Mutating a minibinder against a DUF192 domain-containing protein

The starting design is an 88-residue minibinder that rests one loop and parts of two helices against a DUF192 domain-containing protein from Sphingomonadales. The structures and outcomes here all come from prediction, and no binding has been measured.

Target: MLACSPPAPAQNASTDNATAAESGAQTGLREVPLTIRSSNGTHRFTVEVAATPEQQERGLMFRKSIAGDRGMIFPYDPPADVSFWMKNTWIPLDIIFIRSDGTIVRITHAEAMDLTPLPAGEPVAAVLEIRAGRAAELGIKEGDVASWTH

Starting design: MEEYNVEVEQDENGKLSVKATDKKTGELLVEFVMDAEGVHDAEENKEIAKKAVLKTLQDLKQAGFYINYTPEDLKEVMRQQVNKLLKQ

Modelled complex:
């Protein structure tokens, strides 16, 4: 008798990685905790770090989904006035621009595949990308303070 | 004097044809077709498309982001900008 037990359900992160490998999205990035302190509480994420120019260029391209407590952080040292686009980015995102002191200076909604450049508008030390609408769901606003392990 | 010449035509099926050239050099910068979304009349659609393309070219040049676009990327961002204004 051949009895197959179904595998245990994959965690969102594991499912995301398997889907990413199938679709050509990047995998294997370092992950760190990130918190945002807002007037209504502290919000916690686990973020992938896009540290190299190649990792930053690929970003979240080709991802089919991202969990609500996940994201990607793009650090800039020294701070830089960068622009983002949604080329090859199949899911809409909240793009969060962060000063060197951790202050969120802008939150921009970005539609999937929108090639319009989305500028920071000033030098920033990092950009955080999370699931579209998540900032609003959690009450995250400009002026809130982000912290993560560099 | 305008920096770019933007020509827009609309056919009887509502399809817009757009051509933009550099006025000083005559260089073709972008040429594409798209469906007009919205309920505007043909003259309004053409004026909206012309304004959208002109502004987008100016913004991309000023921001220096223009050099990152392939020809296909440039066509697509132009279509996206025209659609945004047509839907208003």
């Amino acid at each position: 008798m051949l009895a197959c037990s179904p595998p245990a359900p994959a965690q969102n992160a594991s499912t995301d990685n398997a889907t990413a490998a199938e679709s050509g999205a990047q995998t294997g990035l370092r992950e760190v905790p990130l918190t945002i302190r807002s007037s209504n509480g502290t919000h916690r994420f686990t973020v992938e770090v896009a540290a190299t120019p190649e990792q930053q260029e690929r970003g979240l391209m080709f991802r089919k989904s991202i969990a609500g407590d996940r994201g990607m952080i793009f650090p800039y040292d020294p701070p830089a006035d960068v622009s983002f686009w949604m080329k090859n980015t199949w899911i809409p995102l909240d793009i969060i621009f962060i000063r060197s002191d951790g202050t969120i200076v802008r939150i921009t909604h970005a539609e999937a595949m929108d090639l319009t450049p989305l500028p920071a508008g000033e030098p920033v030390a990092a950009v955080l990308e999370i699931r579209a609408g998540r900032a609003a769901e959690l009450g995250i606003k400009e002026g809130d303070v982000a912290s993560w392990t560099h | 004097m305008e920096e770019y010449n933007v020509e827009v035509e609309q056919d009887e099926n509502g399809k817009l044809s757009v051509k933009a050239t550099d006025k000083k050099t005559g260089e073709l910068l972008v040429e594409f077709v798209m469906d007009a979304e919205g309920v505007h009349d043909a003259e309004e659609n053409k004026e909206i498309a012309k304004k959208a393309v002109l502004k987008t070219l100016q913004d991309l040049k000023q921001a220096g982001f223009y050099i990152n676009y392939t020809p296909e990327d440039l066509k697509e961002v132009m279509r996206q900008q025209v659609n945004k204004l047509l839907k208003q």

The site is made of target loops. Binder Leu60, in helix 1, lies against target Pro117. In the binder's loop, Phe65 touches target Ser83, Trp85 and Pro117, and Tyr69 reaches target Trp85 and Leu115. Helix 2 runs along target Met113 to Thr116, with salt bridges from binder Asp73 to target Lys87 and from binder Lys84 to target Asp114. Every mutation is made in the binder and judged against the current lead, initially this design.

1. Valine 77 goes to glutamate and glutamine 81 to leucine. Val77 packs against target Leu115, and Gln81 hydrogen-bonds to target Thr116. The mutant ranks lower and cannot be placed confidently on the target. A charge beside leucine and the loss of a hydrogen bond could each be responsible.

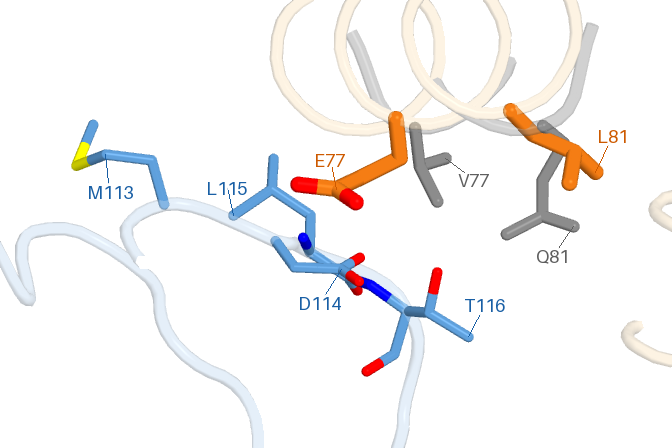
Valine 77 to glutamate and glutamine 81 to leucine near target Leu115 and Thr116, with old side chains gray, new ones orange and target residues blue. These views use one predicted model apiece and draw its polar contacts as dashes; the text goes by what most predictions agree on, which may be fewer bonds.

2. Phenylalanine 65, which touches target Ser83, Trp85 and Pro117, changes to leucine, and glutamine 80, which hydrogen-bonds to the backbone of target Met113 and Leu115, changes to lysine. This pair ranks lower, with an uncertain pose. Lysine cannot both donate and accept hydrogen bonds as an amide does, which may matter, though neither mutation is tested alone.

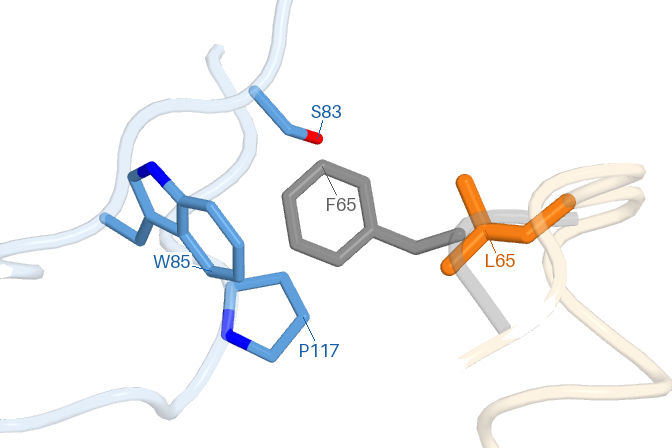
Phenylalanine 65 to leucine, with target Ser83, Trp85 and Pro117.

3. Tyrosine 66, a loop residue with no consistent target contact, becomes asparagine. The mutant ranks higher and is now the current lead. Asn66 touches target Val82 and hydrogen-bonds to the backbone of target Ser83, so a small polar side chain seems to suit this exposed stretch of main chain. Binder Ile67 and Asp73 also gain contact with target Trp85, while Phe65 loses it.

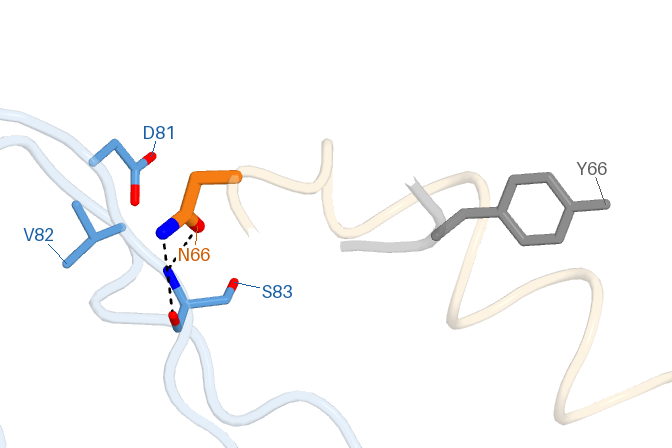
Tyrosine 66 to asparagine, with target Asp81, Val82 and Ser83.

4. Aspartate 73 goes to glutamine and glutamine 80 to asparagine. Asp73 touches target Trp85 and pairs with target Lys87, while Gln80 bonds to the backbone of target Met113 and Leu115. The result ranks far lower, and no reliable complex emerges. The salt bridge is no longer possible, and the shorter amide at 80 may fall short of its partners.

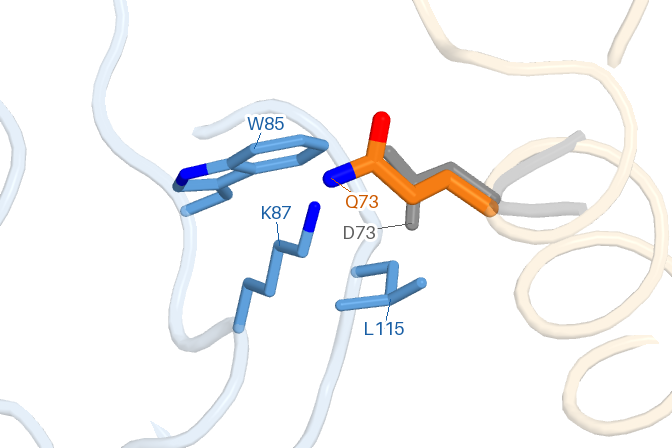
Aspartate 73 to glutamine, with target Trp85, Lys87 and Leu115.

5. Lysine 84 changes to asparagine. It pairs with target Asp114 in the starting design but has no persistent contact in the current lead. The mutant ranks far lower and has no dependable pose. The lead's contacts do not explain this, although a looser attraction to target Asp114, or lysine's greater preference for helices, may contribute.

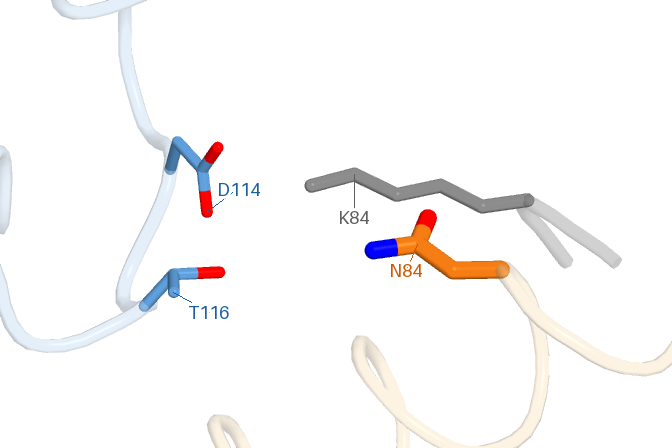
Lysine 84 to asparagine, with target Asp114 and Thr116.

6. Tyrosine 69 and aspartate 73 each become isoleucine. Both touch target Trp85; Tyr69 also hydrogen-bonds to the backbone of target Leu115, and Asp73 pairs with target Lys87. The double mutant ranks far lower, with its placement in doubt. Added hydrophobic surface apparently cannot replace the two polar links.

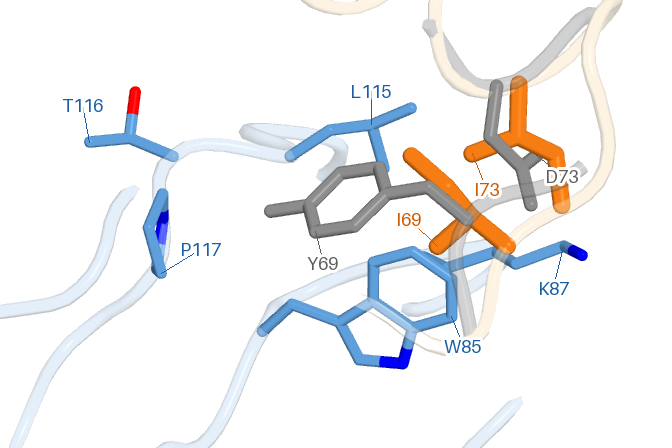
Tyrosine 69 to isoleucine and aspartate 73 to isoleucine, with target Trp85, Lys87 and Leu115.

7. Tyrosine 69, which lies on target Trp85 and bonds to the backbone of target Leu115, goes to phenylalanine. This mutant ranks far lower and has no confident position on the target. Only the hydroxyl is removed, which suggests that its hydrogen bond anchors the ring.

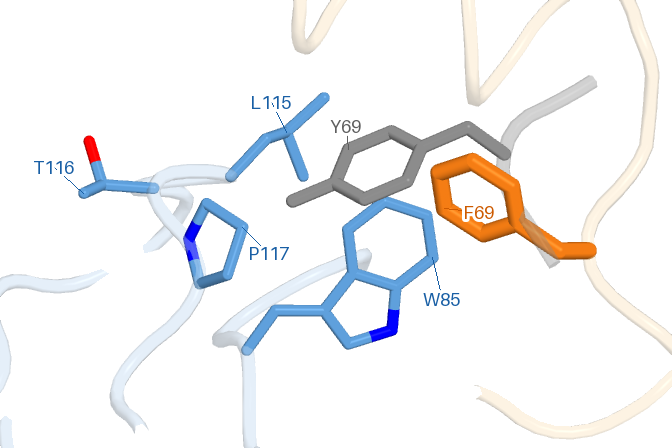
Tyrosine 69 to phenylalanine, with target Trp85, Leu115, Thr116 and Pro117.

8. Isoleucine 67, against target Trp85, changes to valine, and glutamate 76, against target Leu115, changes to aspartate. Together they rank far lower, leaving the pose unresolved. Each side chain loses one carbon, so either may no longer reach its partner.

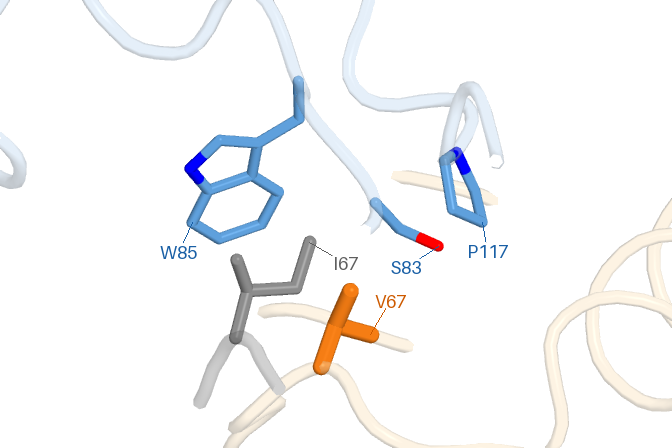
Isoleucine 67 to valine, with target Ser83, Trp85 and Pro117.

9. Asparagine 66 goes to threonine and asparagine 68 to methionine. Asn66 touches target Val82 and bonds to the backbone of target Ser83, whereas Asn68 only grazes target Trp85. The mutant ranks far lower and yields no convincing complex. Threonine may miss the backbone bond, or either mutation may reshape the loop.

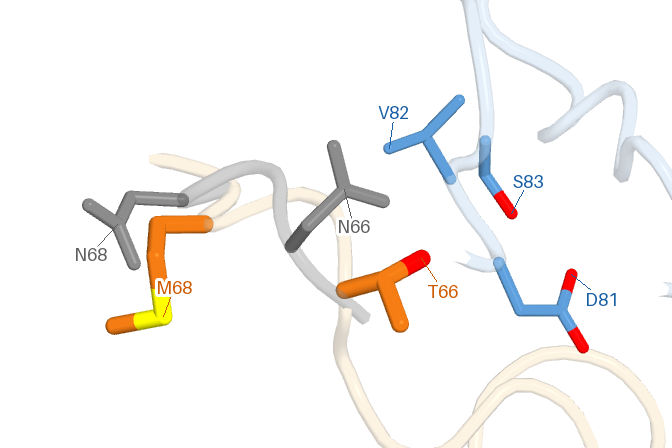
Asparagine 66 to threonine and asparagine 68 to methionine, with target Asp81, Val82 and Ser83.

10. Tyrosine 69, which links target Trp85 to the backbone of target Leu115, becomes methionine. The design ranks far lower and cannot be positioned reliably. Methionine offers neither a ring nor a hydroxyl, so flexible hydrophobic packing appears insufficient here.

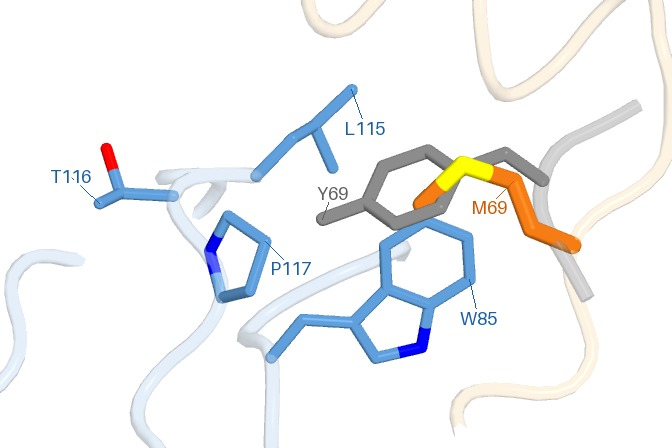
Tyrosine 69 to methionine, with target Trp85, Leu115, Thr116 and Pro117.

11. Aspartate 73, the neighbor of target Trp85 and charge partner of target Lys87, changes to serine. With this mutation the design ranks far lower, and its pose is doubtful. Serine is polar but probably cannot stand in for a well-placed carboxylate.

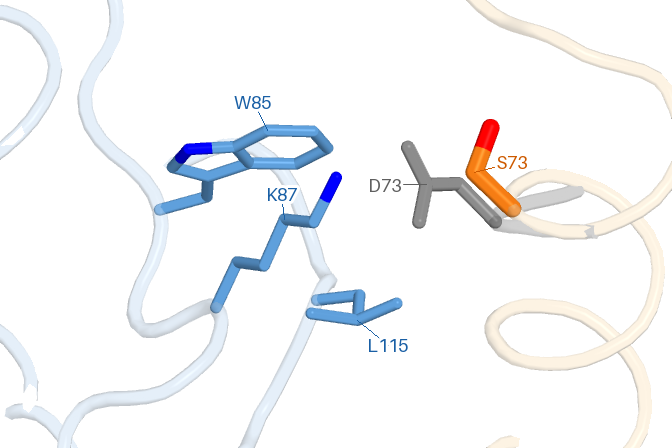
Aspartate 73 to serine, with target Trp85, Lys87 and Leu115.

12. Tyrosine 4 and asparagine 66 both go to phenylalanine. Tyr4, in strand 1, has no regular target contact, while Asn66 meets target Val82 and the backbone of Ser83. The mutant ranks lower. Neither new ring holds a contact. Binder Phe65 picks up target Ser83, but binder Ala63 loses target Pro117 and binder Ile67 loses target Trp85. The likelier cause is position 66, where the original aromatic also goes unused.

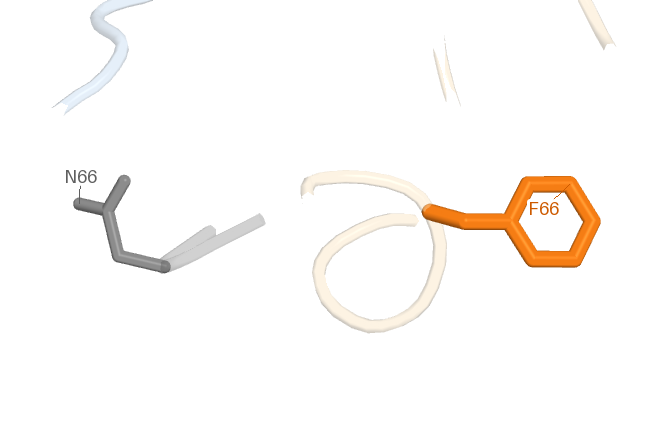
Asparagine 66 to phenylalanine, with no target residue near enough to draw.

13. Aspartate 73, which touches target Trp85 and forms the salt bridge to target Lys87, becomes glutamate. The mutant ranks far lower, without a trustworthy pose. Because the charge is retained, the position seems to need aspartate's length and geometry as well.

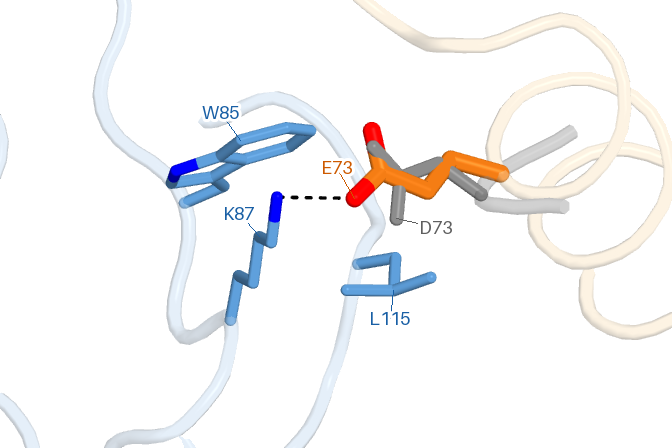
Aspartate 73 to glutamate, with target Trp85, Lys87 and Leu115.

14. Alanine 63 changes to lysine and phenylalanine 65 to glycine. Ala63, in helix 1, touches target Pro117, while Phe65 has no stable contact in the current lead. This mutant ranks far higher and takes over as the current lead. Lys63 lies against target Pro117 and Pro119 and makes a backbone hydrogen bond to target Ser83; Gly65 has no steady contact. Binder Tyr69 now packs on target Leu115, and binder Val77 and Gln81 on target Thr116, though Gln81 loses its hydrogen bond. Lysine's long carbon chain may suit the prolines, and glycine may let the loop settle, but their contributions cannot be separated.

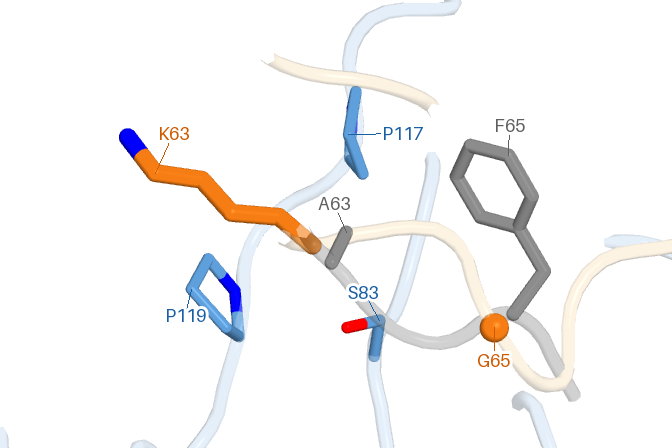
Alanine 63 to lysine and phenylalanine 65 to glycine, with target Ser83, Pro117 and Pro119.

15. Glycine 64, which brushes target Pro117, goes to alanine, and valine 77, which touches target Leu115 and Thr116, goes to leucine. The pair ranks higher and is carried forward as the current lead. Ala64 only skims target Ser83 and Pro117, and Leu77 keeps just the contact with target Leu115. Binder Gln81 trades packing for its earlier hydrogen bond to target Thr116, and binder Lys84 regains the salt bridge to target Asp114. Either mutation may help seat helix 2 for these polar contacts.

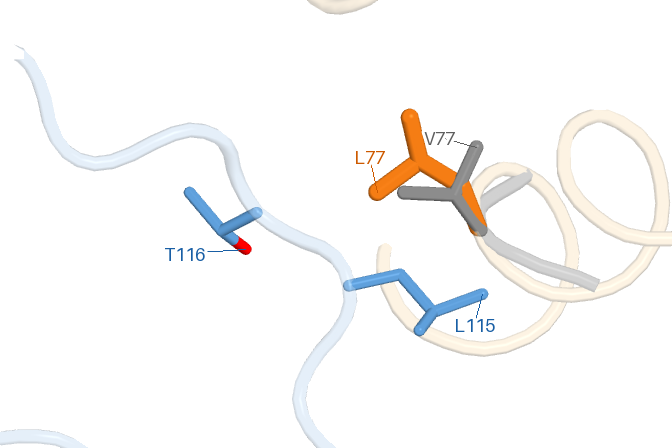
Valine 77 to leucine, with target Leu115 and Thr116.

16. Asparagine 66 becomes aspartate and tyrosine 69 becomes glutamate. Asn66 bonds to the backbone of target Ser83; Tyr69 packs on target Trp85 and Leu115 and bonds to the latter's backbone. The mutant ranks far lower, and its placement is unclear. Carboxylates cannot donate hydrogen bonds, and a charge probably fits poorly between tryptophan and leucine.

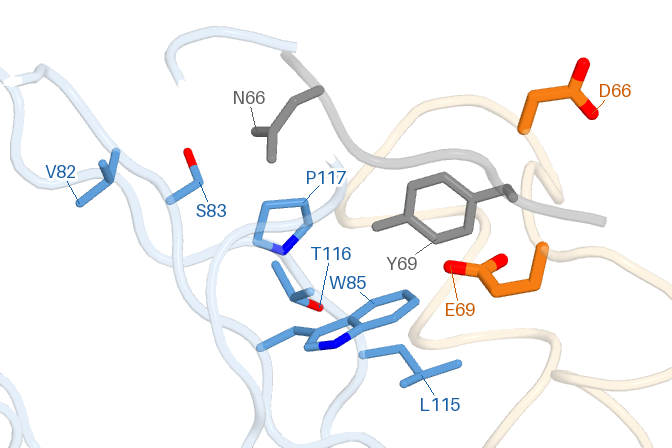
Asparagine 66 to aspartate and tyrosine 69 to glutamate, with target Ser83, Trp85 and Leu115.

17. Asparagine 68, in marginal contact with target Trp85, changes to tryptophan, and aspartate 73, which meets target Trp85 and Lys87, changes to methionine. The combination ranks far lower and gives no credible pose. Losing Asp73 could account for this, as with its other replacements, so the effect of Trp68 is unknown.

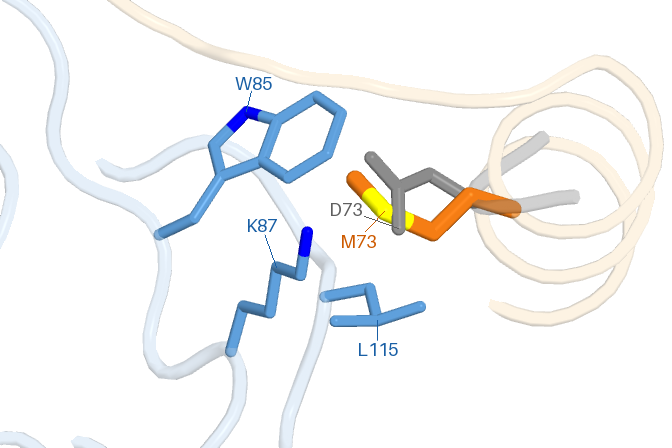
Aspartate 73 to methionine, with target Trp85, Lys87 and Leu115.

The best design overall is mutant 15, which ranks far higher than the start and has a confidently predicted interface. It carries alanine 63 to lysine, glycine 64 to alanine, phenylalanine 65 to glycine, tyrosine 66 to asparagine and valine 77 to leucine.

Final design: MEEYNVEVEQDENGKLSVKATDKKTGELLVEFVMDAEGVHDAEENKEIAKKAVLKTLQDLKQKAGNINYTPEDLKELMRQQVNKLLKQ

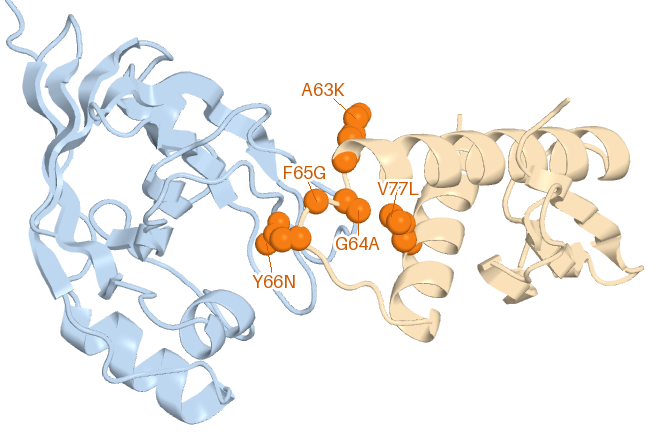
The final complex, with the target pale blue, the binder pale orange and side chains that differ from the start as orange spheres.

The predictions favor a binder that covers target Trp85, Leu115 and Pro117 while hydrogen-bonding to the nearby loop backbone. Single mutations give the clearest support to binder Tyr69 with its hydroxyl, Asp73 as a short acid facing target Lys87, Asn66 as a small amide beside target Ser83, and Lys84 near target Asp114.

Less directly, they favor binder Leu60 and a long side chain at 63 over the target's prolines, small residues at 64 and 65, and Ile67 against target Ser83, Phe84, Trp85 and Pro117. In helix 2, the favored arrangement has Glu76 and a hydrophobic residue at 77 against target Leu115, with glutamines at 80 and 81 bonding to the target's backbone and Thr116. The changes to avoid, by these predictions, are an aromatic at 66, shortening the contacting side chains of helix 2, and replacing Tyr69 or Asp73, even with their closest chemical relatives.